Q: The target is a STAS/SEC14 domain-containing protein from Myxococcota.

Target sequence: MPRSGVVEIDRPMPGVVTTRMTGHARAEHVEPIKRAVNQEIAAGRRPHVFHDWSDMTGYDSEARVAMADWYAKVRDHVASVNVLAKNRLVAMGVQVVALAVRADIHIFGDRAAFDAAYRRARSAAERQR

Starting minibinder: MTRLEKLKKLFIELLELKSDINDFDDDGDDDDDEEDRKDYRAQFNDVVDVFLKLAKKIEKELQ

Predicted structure:
Amino acid sequence: MPRSGVVEIDRPMPGVVTTRMTGHARAEHVEPIKRAVNQEIAAGRRPHVFHDWSDMTGYDSEARVAMADWYAKVRDHVASVNVLAKNRLVAMGVQVVALAVRADIHIFGDRAAFDAAYRRARSAAERQR
Amino acid sequence: MTRLEKLKKLFIELLELKSDINDFDDDGDDDDDEEDRKDYRAQFNDVVDVFLKLAKKIEKELQ
Repeated sequence: MPRSGVVEIDRPMPGVVTTRMTGHARAEHVEPIKRAVNQEIAAGRRPHVFHDWSDMTGYDSEARVAMADWYAKVRDHVASVNVLAKNRLVAMGVQVVALAVRADIHIFGDRAAFDAAYRRARSAAERQR
Repeated sequence: MTRLEKLKKLFIELLELKSDINDFDDDGDDDDDEEDRKDYRAQFNDVVDVFLKLAKKIEKELQ
């Protein structure tokens, strides 16, 4: 896989972080994700995190390790972690991370269910104000 | 769901992925497909290695 993927980060409201990953994930793509979530935590919030990784096709082992190491440190400081994944190896990688770091990560194969969870999380974040 | 139940579910999914990889290895006449197959196999093998390490760790936790 010669081409690196693309990561897009958004903080649509206090307490919510969204990411979108397309193509092949590398360790460098993890850094913007860490930064956005850590900024919410530093502001005194426990963010809901939504990863739309439906277009992710694969990942380097180093990206998986970096994500696992970081989530192990912050798992008690996030309200939820939610992943939409269509590629079975990507979904498996997420499950491995969740098990290794004892994190409750919700994995979706269905966009409608993922979007419904997102809407519920936005409502919850609004009430936390 | 317990860690053991999660590990069992993950093992079943690994078996399903292995079956898919065997089907995926059918004859291809495109060199780009061969590189993708090699990459997919490498990622699968990495996941299997991590799974086996996790299984050993969880086994020790249950002793």

A: All structures and binding effects here are inferred by computation rather than observed.

Q: Before I order a variant with Y to H at position 40 and D to V at 46, does it hurt binding?

A: Yes, predicted binding suffers badly, and no reliable pose emerges. In the starting design, our reference, binder Y40 rests on target L89 and binder D46 forms a salt bridge with target R64. Valine cannot pair with that charge, though either mutation could be responsible.

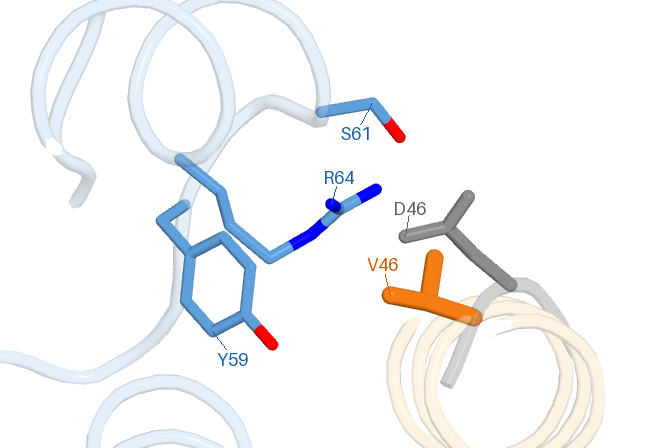
D to V at 46, overlaid on the reference pose near Y59, S61 and R64, with the old side chain gray, the new orange and target residues blue. Each close-up shows one of several predicted models, with close polar atoms joined by dashes; the description keeps to bonds found in a majority of the models.

Q: Should E to P at position 13, L to I at 14, L to S at 17 and D to S at 20 go into affinity maturation?

A: No, they seem to undermine modelled binding severely. The original residues contact target R88, L89, M92 and Q95. The serines give up hydrophobic packing and a salt bridge, and proline may distort the binder's first helix.

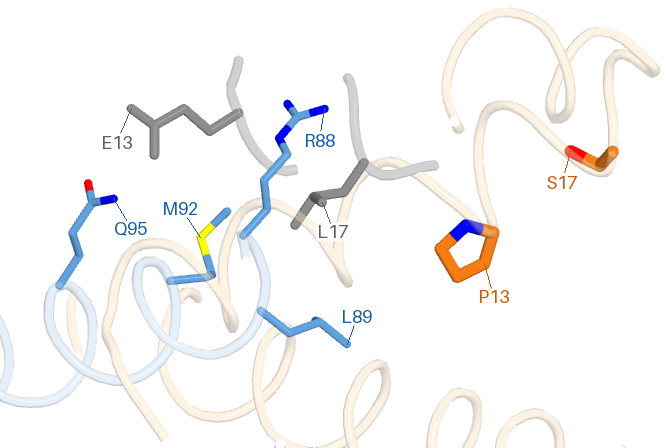
L to S at 17 and E to P at 13, overlaid near target R88, L89, M92 and Q95.

Q: Would L to V at position 7, Q to M at 43 and V to R at 47 hurt how the binder sticks?

A: Yes, they are predicted to hurt, and the pose becomes uncertain. Binder L7 touches target L99, Q43 hydrogen-bonds to the target's Y59 backbone, and V47 meets target M92. Placing charged arginine against methionine is one plausible cost.

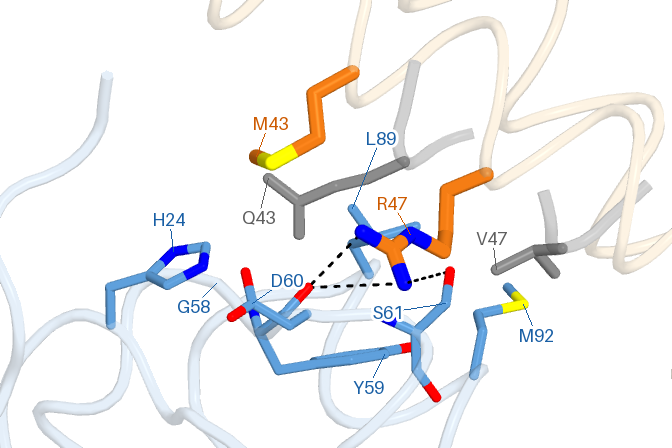
V to R at 47 and Q to M at 43, with target G58, Y59, L89 and M92.

Q: Is the variant with E to Q at position 13 a better binder than the reference?

A: No, it is predicted to be far poorer, with no dependable pose. Binder E13 hydrogen-bonds to target Q95. Glutamine could do likewise, so the contacts don't explain the drop.

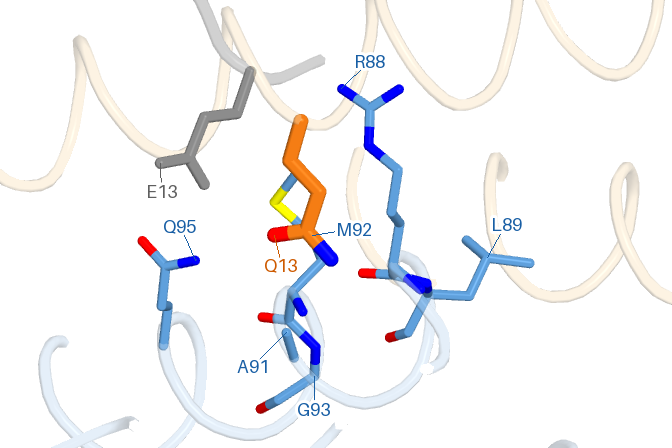
E to Q at 13, overlaid near target R88, M92 and Q95.

Q: Would L to H at position 10, E to D at 13 and E to Y at 16 bind weaker or stronger?

A: Much weaker, the model suggests. Polar histidine replaces a leucine lying against target M92 and Q95, aspartate may fall short of Q95, and tyrosine forfeits a salt bridge to target R88.

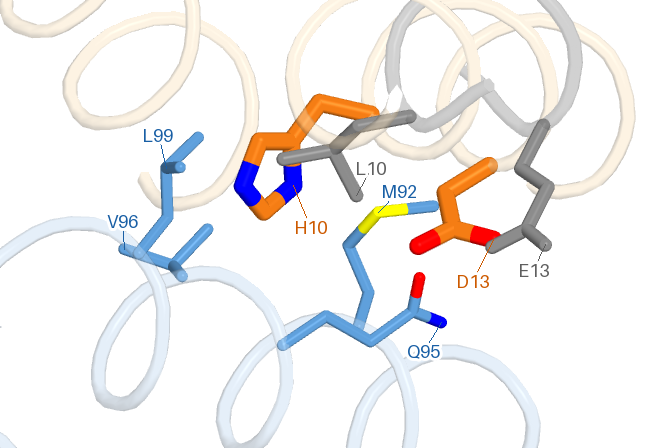
L to H at 10 and E to D at 13, overlaid near target M92, Q95, V96 and L99.

Q: Is binding lost with E to R at position 13 and Y to I at 40?

A: Yes, predicted binding declines steeply. Arginine reverses the charge near target R88 and Q95, and isoleucine removes the ring on target L89. Without a trustworthy pose, their effects can't be separated.

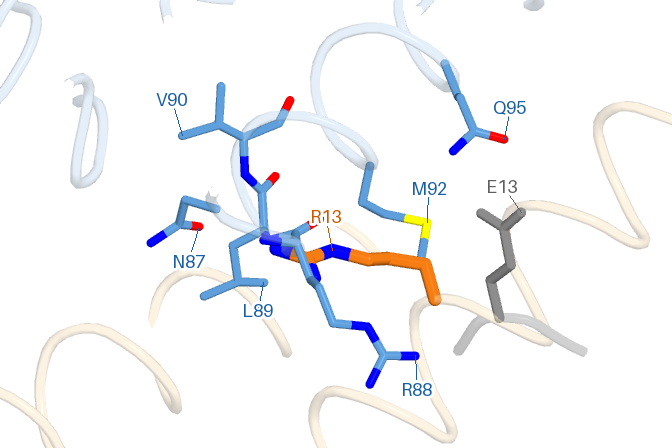
E to R at 13, overlaid near target R88, M92 and Q95.

Q: Before I order Y to K at position 40, does it hurt binding?

A: Yes, computed binding suffers heavily, and the binder finds no convincing placement. This design may depend on tyrosine's broad ring covering target L89.

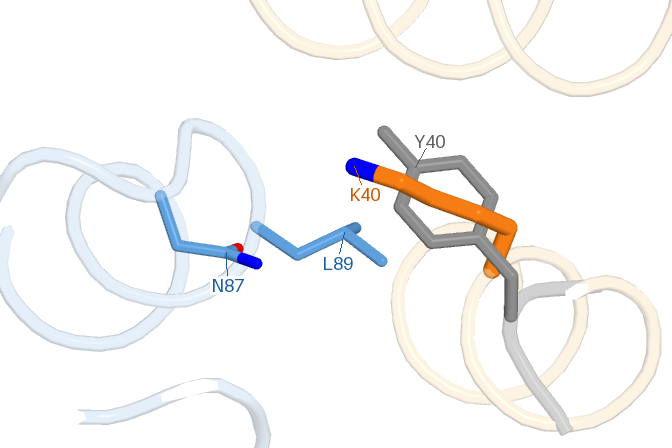
Y to K at 40, overlaid near target N87 and L89.

Q: Should L to F at position 10, Y to K at 40 and V to I at 47 go into maturation?

A: Yes, they boost predicted binding, and this variant becomes the reference. Binder F10 keeps target M92 and Q95 and adds V96 and L99, while I47 extends from M92 to G93 and V96. Binder K40 still touches target L89, though the E13 hydrogen bond and two other contacts with L99 disappear. Since lysine alone fares badly, fuller hydrophobic packing probably makes the difference.

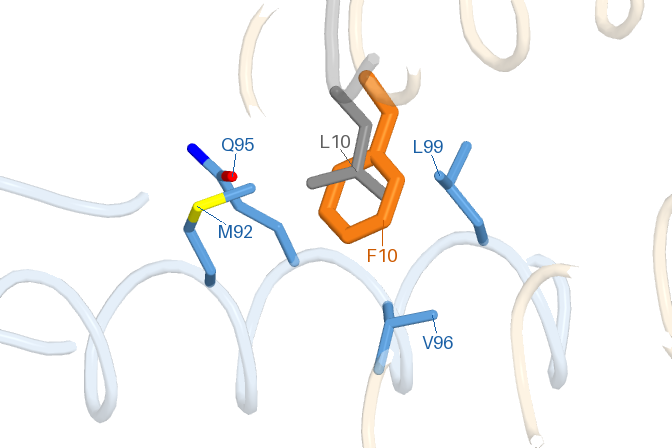
L to F at 10, with target M92, Q95, V96 and L99.

Q: Would E to Q at position 13 and D to Y at 39 hurt?

A: No, they should help, by the prediction, and both carry forward. Binder D39 only grazes target P2 and H24, whereas Y39 lies against P2, H24, T57 and G58, hydrogen-bonding to H24 and the G58 backbone. Binder Q13, costly earlier, now replaces a glutamate that has lost its hydrogen bond, and touches target M92. Tyrosine looks the likelier contributor, but isn't tested alone.

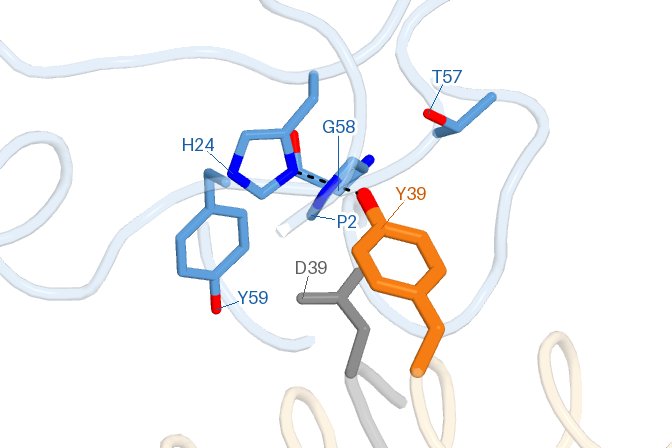
D to Y at 39, with target P2, H24, T57 and G58.

Q: Is the variant with Q to I at position 43 a better binder?

A: Yes, it is modelled as better and becomes the reference. Isoleucine gives up the hydrogen bond to the target's Y59 backbone but packs against Y59, keeping G58 and L89. Nonpolar contact apparently outweighs that bond.

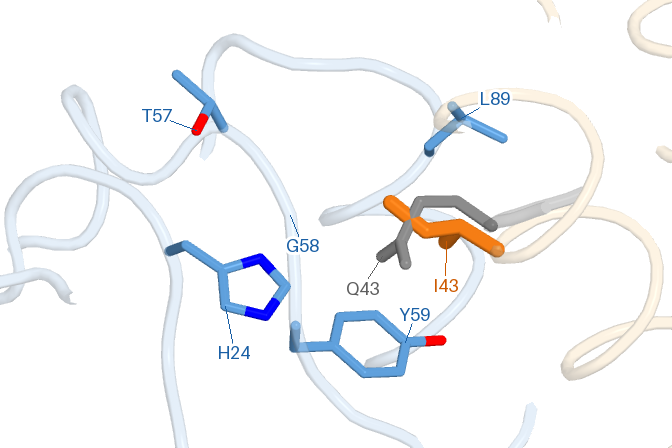
Q to I at 43, with target G58, Y59 and L89.

Q: Would L to I at position 7, L to V at 14, L to M at 17 and D to E at 20 bind weaker or stronger?

A: Stronger, by the prediction, so all four stay. Binder I7 regains target L99, while V14 mostly withdraws from target M92. Binder M17 and E20 preserve the packing on target R88, L89 and M92 and the R88 salt bridge. Elsewhere, binder D46 gains a hydrogen bond to target Y59, and F51 reaches target V96. No single mutation can be credited.

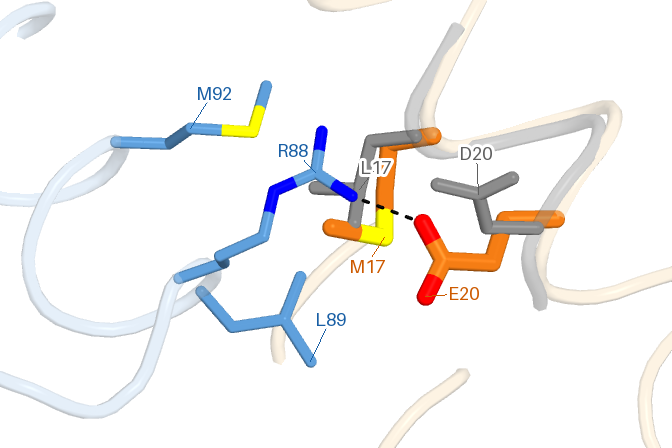
L to M at 17 and D to E at 20, with target R88, L89 and M92.

Q: Is binding lost with I to K at position 7, Y to I at 39, F to Y at 44 and F to L at 51?

A: Yes, it falls sharply in the model. Isoleucine cannot make tyrosine's hydrogen bonds to target H24 and G58. The other mutations bring charge to target L99, a hydroxyl to L89 and less bulk to V96.

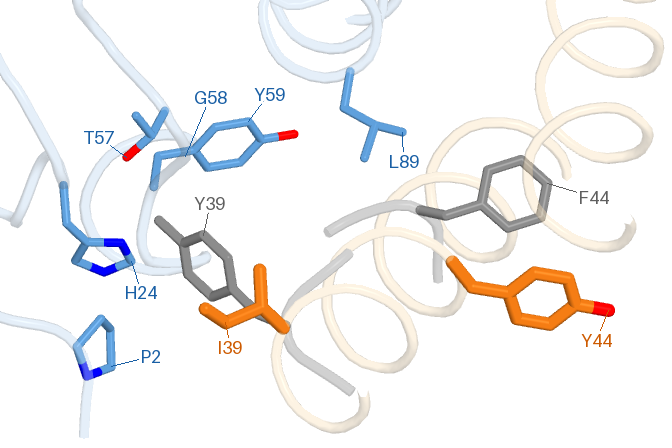
Y to I at 39 and F to Y at 44, overlaid near target H24, G58 and L89.

Q: Before I order F to H at position 44 and L to V at 54, do they hurt binding?

A: Yes, predicted binding suffers greatly, with no settled pose. Binder F44 covers target L89, and L54 meets target L99 and A100. A more polar ring and a shorter chain may both loosen that packing.

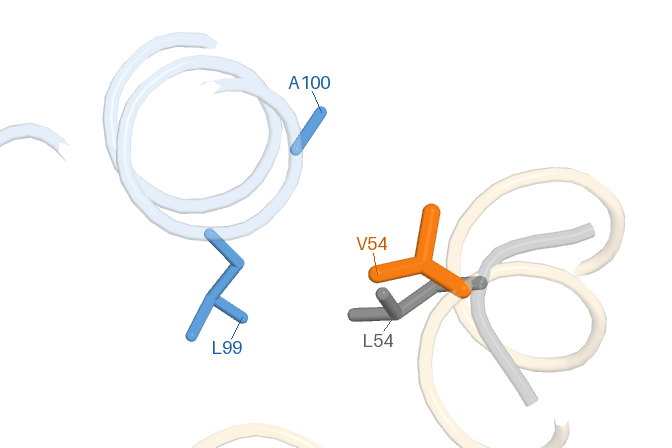
L to V at 54, with target L99 and A100.

Q: Should R to K at position 3, F to L at 10, M to F at 17 and E to D at 20 go into maturation?

A: No, they seem to undermine computed binding badly. Leucine probably surrenders phenylalanine's reach to target V96 and L99. The other mutations could disturb binder R3's hydrogen bond to the L99 backbone and the contacts around target R88.

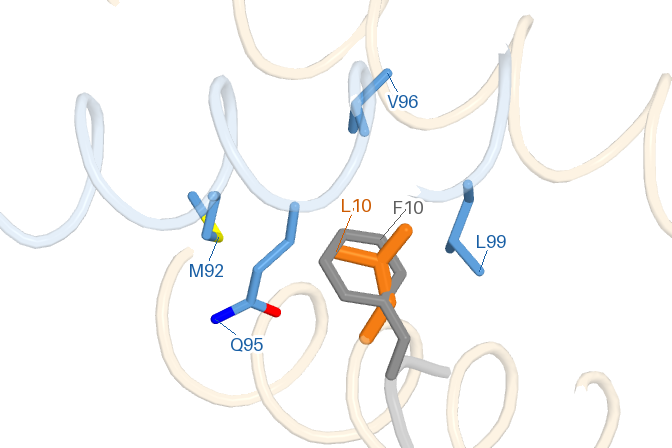
F to L at 10, with target M92, Q95, V96 and L99.

Q: Would Q to E at position 13, Y to F at 39, F to Y at 44 and E to Y at 61 hurt?

A: Yes, they are predicted to hurt considerably. Binder Q13 hardly touches the target, but position 39 loses its hydrogen-bonding hydroxyl, 44 gains one beside target L89, and 61 loses its salt bridge to target R102. Any of these might matter.

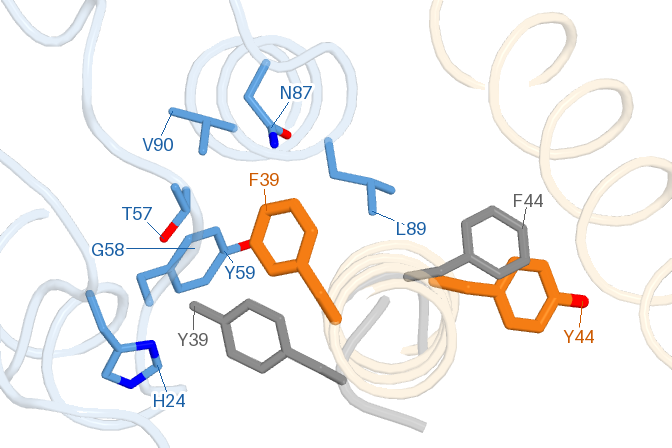
Y to F at 39 and F to Y at 44, overlaid near target H24, G58 and L89.

Q: Is the variant with F to W at position 10 a better binder?

A: No, it is modelled as far poorer, without a credible pose. Phenylalanine fits among target M92, Q95, V96 and L99, where tryptophan is probably too bulky.

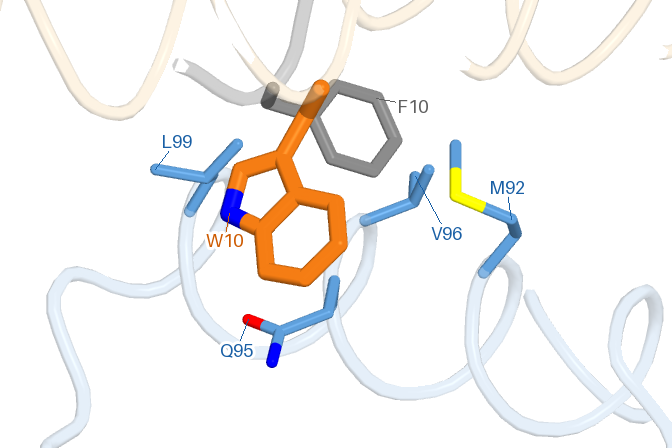
F to W at 10, with target M92, Q95, V96 and L99.

Q: Would K to S at position 9 and I to G at 12 bind weaker or stronger?

A: Probably neither; the predictions are roughly equal, and the reference stays. Neither position holds a steady target contact before or after. Binder Q13 and E16 pick up polar contacts with target Q95 and R88, without evident benefit.

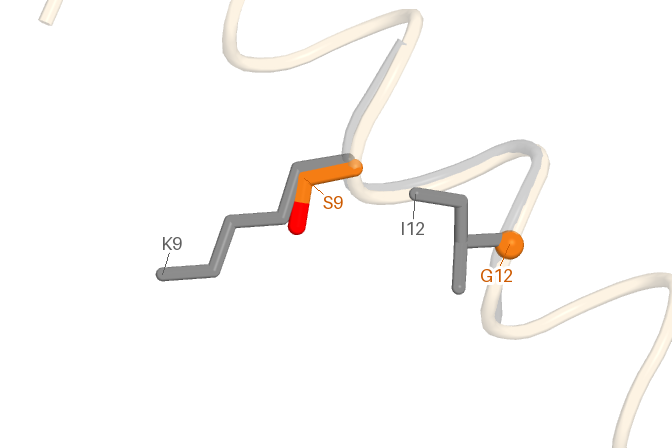
K to S at 9 and I to G at 12, with no target residue near enough to draw.

Q: Is binding lost with I to V at position 47 and V to F at 50?

A: Yes, predicted binding drops steeply. Binder I47 spans target L89, M92, G93 and V96, and V50 sits against target R64 and V96. Valine may leave a gap, while phenylalanine may crowd its neighbors.

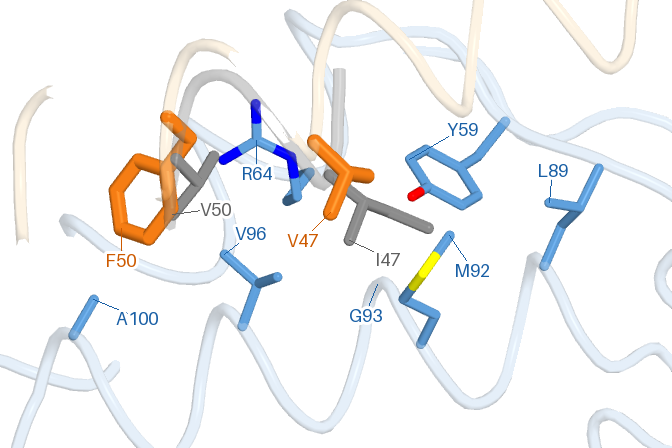
I to V at 47 and V to F at 50, with target R64, M92 and V96.

Q: Which design is best overall?

A: The reference that acquires I7, V14, M17 and E20, on top of F10, Q13, Y39, K40, I43 and I47. It is predicted to bind far better than the start, with a confidently modelled interface.

Final sequence: MTRLEKIKKFFIQVLEMKSEINDFDDDGDDDDDEEDRKYKRAIFNDIVDVFLKLAKKIEKELQ

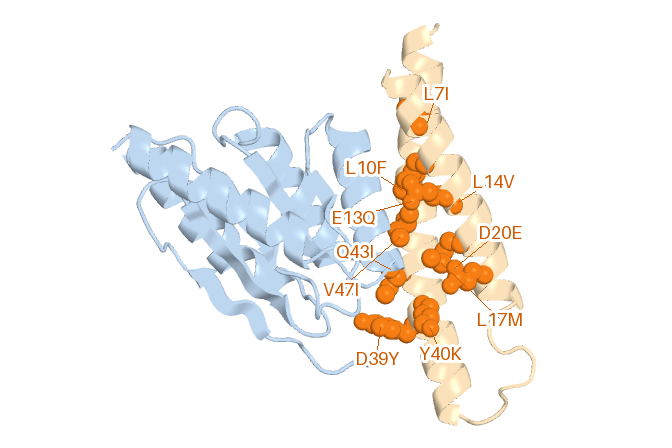
The final complex, with the target pale blue, the binder pale orange and side chains differing from the start as orange spheres.

Q: What does this target want from a binder?

A: The predictions favor snug hydrophobic cover of target L89, M92, V96 and L99, using phenylalanine at binder position 10, isoleucine at 43 and 47, and support from I7, M17, F44, V50, F51 and L54. They also favor tyrosine at 39 against the target's H24 and G58 loops, and acidic residues at 20, 46 and 61 facing target R88, R64 and R102.

They argue against tryptophan at 10, proline in the first helix, and most polar substitutions in the hydrophobic patch, though much of this rests on combined mutations. Binder positions 9 and 12 look tolerant, while the effects at 13 and 40 seem to depend on the surrounding design.